A binder for this SH3 domain-containing protein from Micrococcales faces a chemically mixed surface: short strands and loops where aromatic and aliphatic side chains lie beside polar and charged ones. It has to cover the oily parts without stranding polar groups away from water.

Target sequence: MAIEQVPLREQAHSLGPAQYGTPVHQAAEPLPVSAWIHTRTGHHHVVGVAVAWTSKAARIRYTDDHGREGYAWVWANAVTRR

Starting nanobody: QVQLQESGGGLVQAGGSLRLSCAASGTTVSKNIMGWYRQAPGKQREWVAGILPSGITKYADFVKGRFTISRDNAKNTVFLQMNSLKPEDTAVYYCNRERGIFDDKPAPWGKGTQVTVSS

Backbone model:
């Protein structure tokens, strides 16, 4: 059993406030989604929930391959409702 | 109202090629995640390939480099180039727009196009 290290977490590229805009609506209930996120190793399909959105973007809470939660703002057109 | 019309299917021998087309109306293919799906008799519909608004393409593992999804934004049309076809690829093929975060309902399925691969 290899128990020495868990790989370093790849940070998803997240849109900044100037990109995702206003107003920001917080989800009353997290909305089940899948989404394409971008990291330094490429584009990854993740399953999670949308927790907030604007007219053009959504904040996604997702679980990485090691069970760790991550957050990213992504363009709405990279998000699919489940 | 979103409408999707698939064409280009037919009967082809194993190892052959087909190019499927999906003409869309009521939605813009370049602004949505578009996908190809297939359904063989007695099986559930399964995802084959997708193209994101950015132009990034993704494929199911069984494709193994044999199929290529693309689009022509001016014609609002999505394509699936299928090469090295196998009898296992026999199915009705559908395109669809994936449900976006602001869509109140999924896009309706088209009639599909039959692909039959003989030995």
């Amino acid at each position: 059993m290899a128990i020495e290290q868990v790989p370093l977490r790849e940070q998803a590229h997240s849109l900044g406030p100037a990109q995702y805009g206003t107003p920001v609506h917080q989800a009353a209930e997290p909305l089940p989604v899948s989404a394409w996120i971008h990291t330094r190793t490429g584009h990854h399909h993740v399953v999670g929930v949308a927790v907030a959105w604007t007219s053009k973007a959504a904040r996604i809470r997702y679980t990485d391959d090691h069970g760790r939660e991550g957050y990213a703002w992504v363009w709405a057109n990279a998000v699919t409702r489940r | 109202q979103v409408q999707l019309q698939e064409s280009g299917g037919g009967l082809v021998q194993a190892g052959g090629s087909l190019r499927l087309s999906c003409a869309a109306s009521g939605t813009t293919v370049s602004k949505n995640i578009m996908g190809w799906y297939r359904q063989a008799p007695g099986k559930q519909r399964e995802w084959v390939a997708g193209i994101l608004p950015s132009g990034i393409t993704k494929y199911a593992d069984f494709v193994k480099g044999r199929f290529t999804i693309s689009r022509d934004n001016a014609k609002n049309t999505v394509f699936l180039q299928m090469n090295s076809l196998k009898p296992e690829d026999t199915a009705v093929y559908y395109c669809n727009r994936e449900r976006g975060i602001f869509d109140d309902k999924p896009a309706p399925w088209g009639k599909g196009t039959q692909v039959t691969v003989s030995s």

All structures and outcomes here are computed predictions, not measurements. Numbering runs sequentially along each chain. Each variant is built on, and compared with, the best design so far, called the incumbent.

## Variant 1: position 102

Would I regret ordering F to L at position 102? Probably; predicted binding gets much worse. In CDR3, the phenylalanine rests against target W53, S55 and A76, whereas leucine only grazes S55. The smaller side chain seems unable to span this patch.

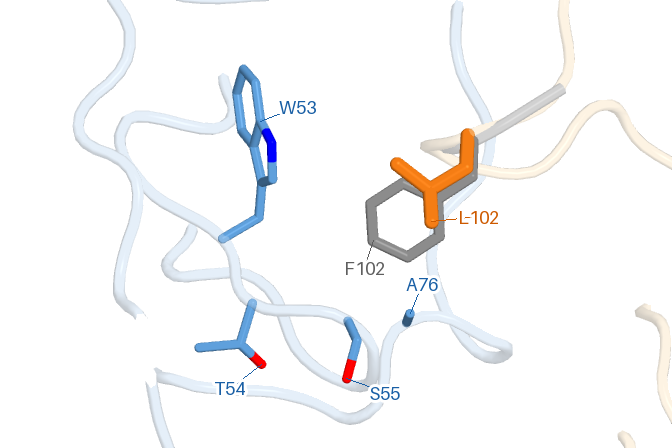
F to L at position 102 near target W53, S55 and A76, with the old side chain gray, the new one orange and target residues blue. Only one of the repeated predictions is pictured each time, with dashes for its possible hydrogen bonds; only those that persist from model to model count as bonds in the text.

## Variant 2: positions 98 and 102

With E to N at position 98 and F to V at position 102, is binding tightened or loosened? Greatly loosened, the prediction says. In the incumbent's CDR3, E98 hydrogen-bonds to target T80 and F102 covers target W53. The variant finds no reliable placement, so neither change can be singled out.

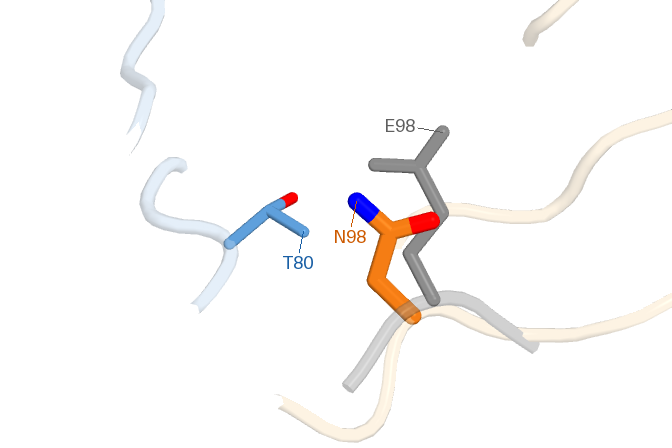
E to N at position 98 beside target T80, overlaid on the incumbent's pose.

## Variant 3: positions 58 and 100

Which way do K to W at position 58 and G to W at position 100 shift affinity? Steeply downward, as modelled. CDR2's K58 touches target W36 and hydrogen-bonds to the target's H43 backbone, while CDR3's G100 brushes target V79 and R81. The bulky rings may not fit, but the variant's position is too uncertain to tell.

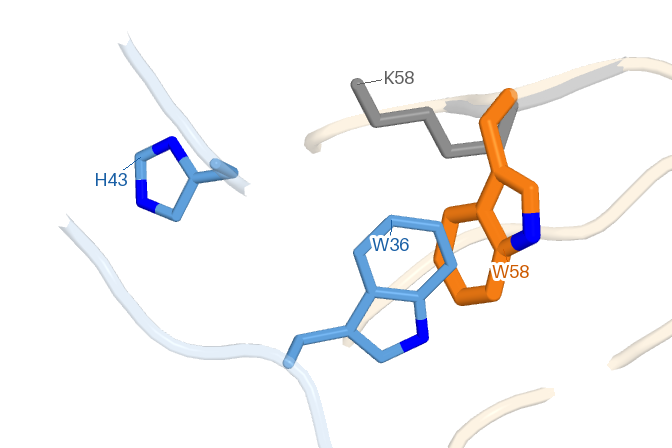
K to W at position 58 near target W36 and H43, overlaid on the incumbent's pose.

## Variant 4: positions 58 and 99

How is binding affected by K to A at position 58 and R to Q at position 99? Positively, by prediction, and this becomes the incumbent. Binder R99 puts a positive charge near target R81. Glutamine keeps the packing and backbone hydrogen bond there, plausibly without the repulsion.

Alanine still touches target W36 but gives up the bond to H43. Binder I33, W47 and I56 gain contact with target T80, H45 and W36 respectively, while binder P53 leaves target N77 and binder E98 loses its hydrogen bond. Either change could be responsible for the gain.

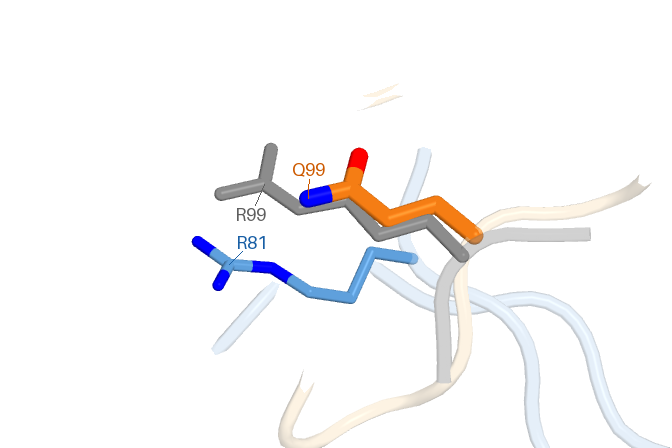
R to Q at position 99 beside target R81.

## Variant 5: position 101

Does I to V at position 101 help or hurt? It hurts predicted binding. In CDR3, valine keeps contact with target A76 and V79 and adds a backbone hydrogen bond to V79, but falls short of target L31. Hydrophobic reach appears to matter here.

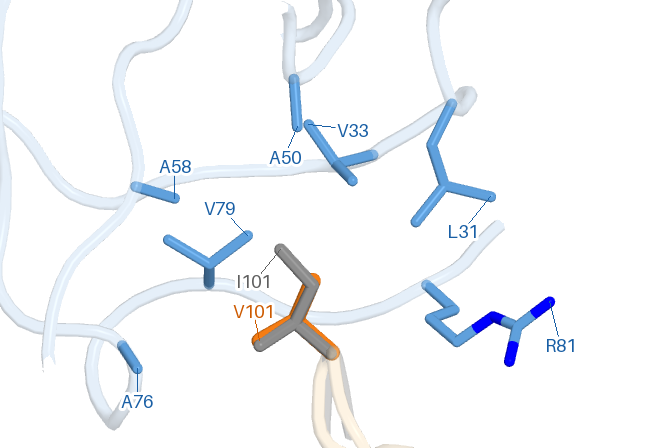
I to V at position 101 among target L31, A76 and V79.

## Variant 6: positions 33 and 52

Would I regret ordering I to M at position 33 with L to V at position 52? Probably; computed binding falls sharply. CDR1's I33 lies against target W36, A78 and T80, and CDR2's L52 also meets W36. Reshaping both may spoil the fit, though no dependable complex emerges to show how.

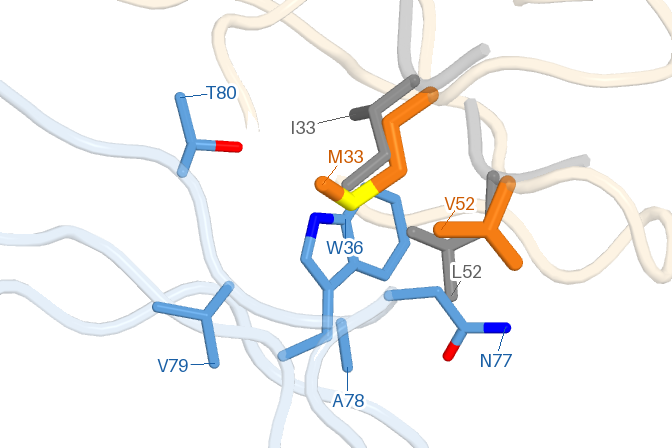
I to M at position 33 and L to V at position 52 near target W36, A78 and T80.

## Variant 7: positions 50 and 57

Do G to H at position 50 and T to R at position 57 tighten or loosen binding? They loosen it, as modelled. Both original CDR2 residues skim target W36. Histidine packs against it and adds a hydrogen bond, while arginine finds no lasting partner. Binder P53 regains target N77, but binder I33, W47 and I101 lose target T80, H45 and A76 respectively, which may outweigh the gains.

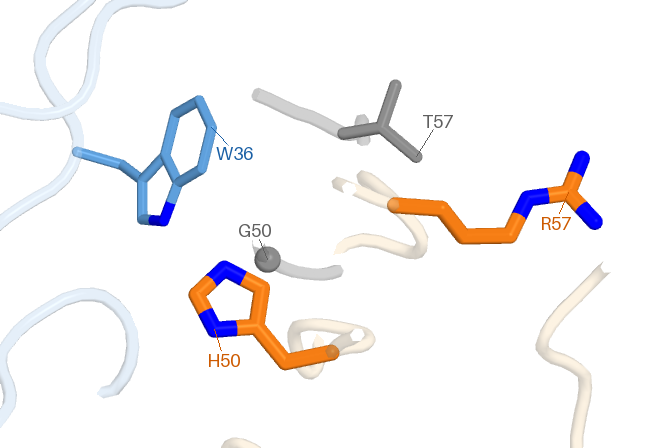
G to H at position 50 and T to R at position 57 beside target W36.

## Variant 8: positions 52 and 57

Where does affinity go with L to M at position 52 and T to Y at position 57? Upward, the prediction says, and both are carried forward. Methionine keeps leucine's contact with target W36 and extends to A78, as suits a longer, flexible nonpolar chain. Tyrosine, like threonine, hardly meets W36. The contacts point toward methionine, but neither change is tested alone.

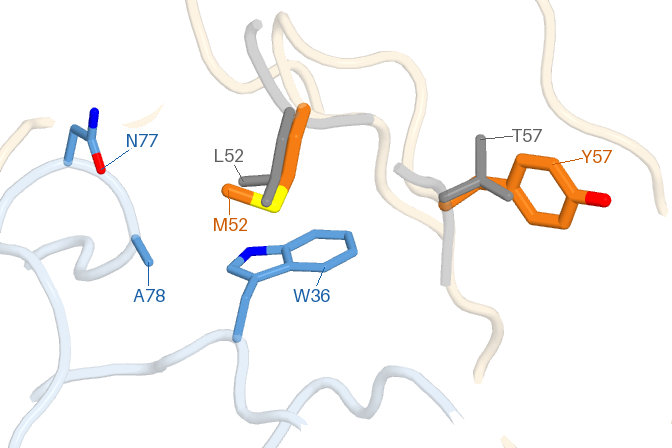
L to M at position 52 and T to Y at position 57 near target W36 and A78.

## Variant 9: position 56

How is binding affected by I to M at position 56? Very negatively, as computed. This CDR2 isoleucine sits against target W36 and H43, and with methionine the binder cannot be placed with confidence. The compact, branched shape may be what fits.

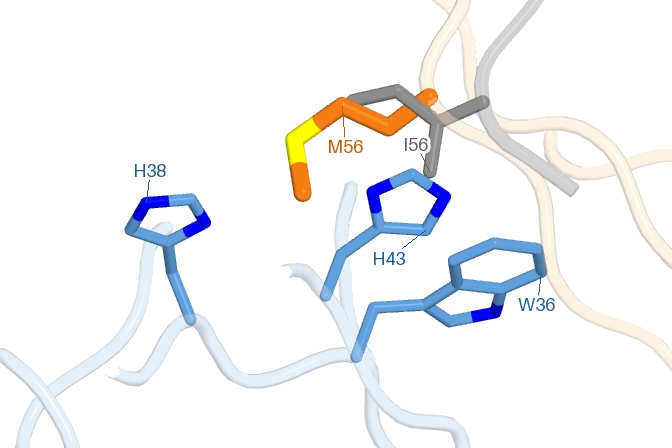
I to M at position 56 near target W36, H38 and H43.

## Variant 10: positions 51 and 102

Do I to L at position 51 and F to W at position 102 help or hurt? They hurt modelled binding. Either residue at CDR2 position 51 only brushes target W36. Tryptophan holds target W53 and A76 but loses S55, suggesting that a larger ring fits less well, although leucine may contribute.

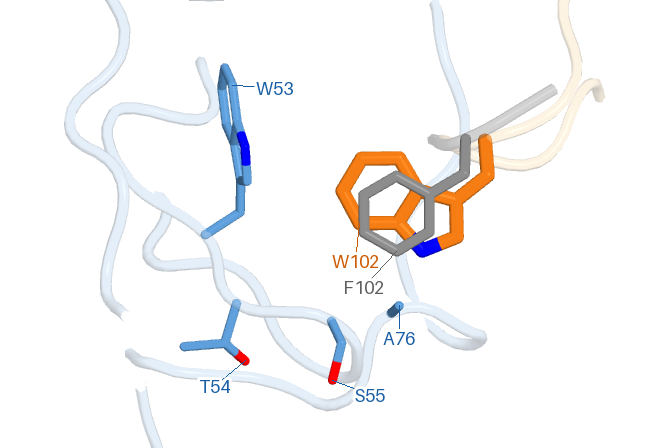
F to W at position 102 near target W53, S55 and A76.

## Variant 11: positions 52 and 99

Would I regret ordering M to I at position 52 with Q to S at position 99? Probably; binding is expected to be far weaker. Binder M52 spans target W36 and A78, and Q99 lies along target R81. Shorter side chains might lose that packing, but there is no trustworthy arrangement to inspect.

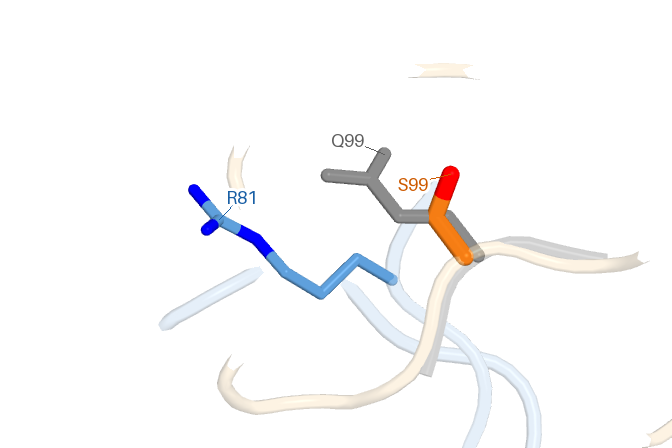
Q to S at position 99 beside target R81.

## Variant 12: position 101

With I to F at position 101, is binding tightened or loosened? Tightened, by prediction, making this the incumbent. Phenylalanine retains isoleucine's contacts with target L31, A76 and V79 and also reaches the target's V33, A50, W53 and A58. The backbone hydrogen bond to V79 persists, and one forms to target R81. The ring appears to fill a hydrophobic pocket more completely, even though binder F102 loses target W53.

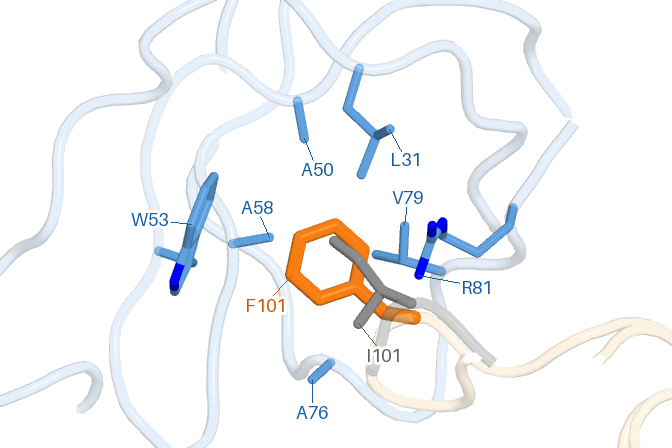
I to F at position 101 among target L31, A50, W53, A58, A76 and V79.

## Variant 13: positions 50 and 100

Which way do G to D at position 50 and G to H at position 100 shift affinity? Far downward, as computed. Binder G50 lightly touches target W36, and G100 skims target V79 and R81. The glycines may supply clearance or backbone freedom, but the variant has no settled placement to confirm this.

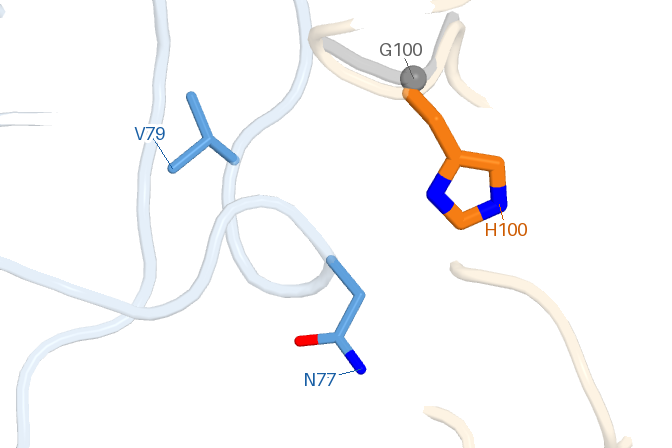
G to H at position 100 near target N77 and V79.

## Variant 14: positions 33 and 102

How is binding affected by I to F at position 33 and F to M at position 102? Very negatively, the prediction says. The incumbent's I33 fits against target W36, A78 and T80, and its F102 against target S55 and A76. Without a credible structure for the variant, the cause stays open.

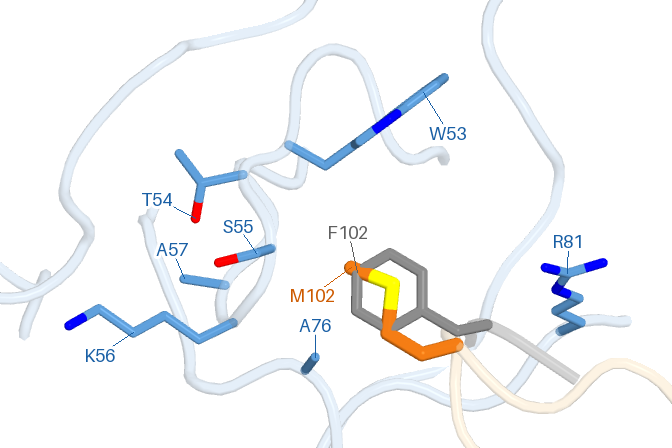
F to M at position 102 near target W53, S55 and A76.

## Variant 15: positions 56 and 98

Do I to L at position 56 and E to D at position 98 help or hurt? They hurt predicted binding badly. Leucine keeps target H43 but lets go of W36. Aspartate stays against target T80 and adds a hydrogen bond, while binder I33 loses T80. The new bond apparently cannot repay the lost packing.

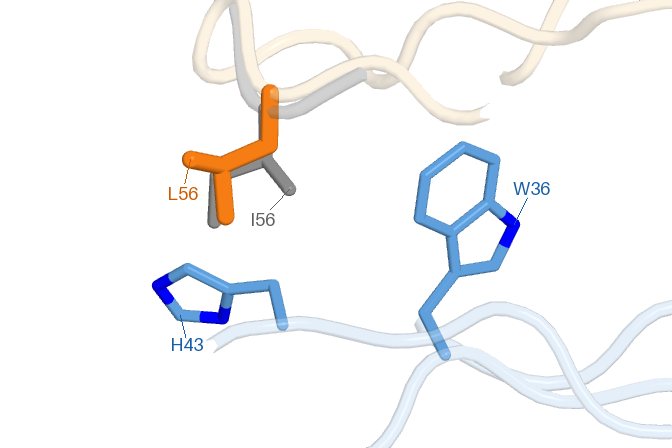
I to L at position 56 near target W36 and H43.

## Variant 16: positions 52 and 98

Would I regret ordering M to E at position 52 with E to P at position 98? Probably; modelled binding is much worse. Glutamate at 52 keeps target W36 but loses A78, bringing charge to a nonpolar patch. Proline still meets target T80 but may distort CDR3, where D103 loses its backbone hydrogen bond to target R81. New contacts from binder I33 and P53 to target V79 and N77 do not compensate.

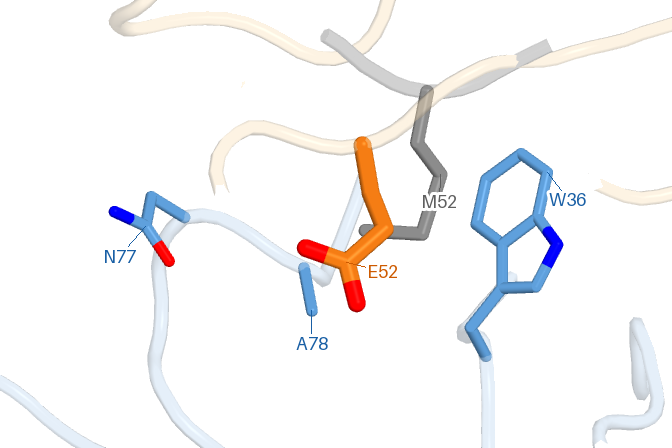
M to E at position 52 near target W36 and A78.

## Variant 17: positions 50 and 57

Do G to S at position 50 and Y to W at position 57 tighten or loosen binding? They loosen it greatly, as predicted. Both positions go from grazing target W36 to having no stable contact. Binder I33 loses target W36 and T80, and binder W47 loses target H45. Although binder P53 gains target N77 and binder E98 hydrogen-bonds to T80, the interface seems to shift unfavorably.

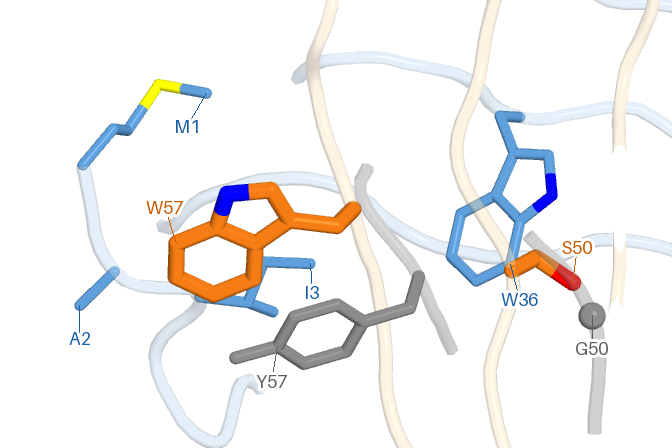
G to S at position 50 and Y to W at position 57, with target M1, A2, I3 and W36.

## What the target wants

Variant 12 is the best overall, with far better predicted binding than the start. It carries M52, Y57, A58, Q99 and F101.

Final sequence: QVQLQESGGGLVQAGGSLRLSCAASGTTVSKNIMGWYRQAPGKQREWVAGIMPSGIYAYADFVKGRFTISRDNAKNTVFLQMNSLKPEDTAVYYCNREQGFFDDKPAPWGKGTQVTVSS

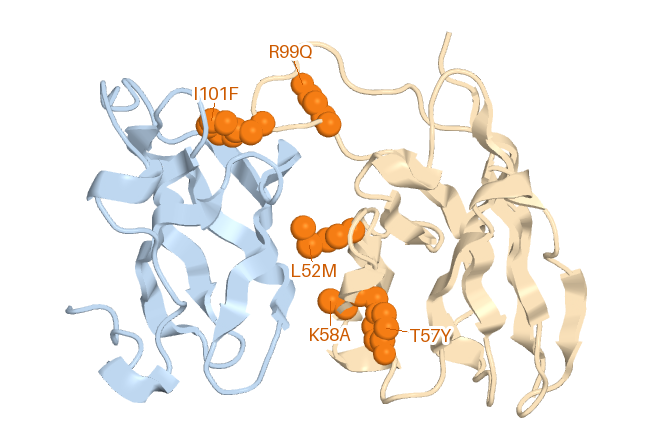
The final complex, with the target pale blue, the binder pale orange and side chains that differ from the start as orange spheres.

In CDR3, the predictions favor phenylalanine at 101 to fill the pocket around target L31 and V79, and another at 102 against target S55 and A76. They also favor neutral glutamine at 99, pairing its backbone with target R81, and glutamate at 98 against target T80. Around target W36, they favor a closely fitted nonpolar face made of binder I33, framework W47, M52, I56 and A58.

They argue against positive charge beside target R81, smaller side chains at 101 or 102, and even similar-looking substitutes for binder I56. The binder's glycines at 50 and 100 look best left alone, though that evidence comes only from paired changes. An added hydrogen bond is not favored when it comes with a loss of hydrophobic packing.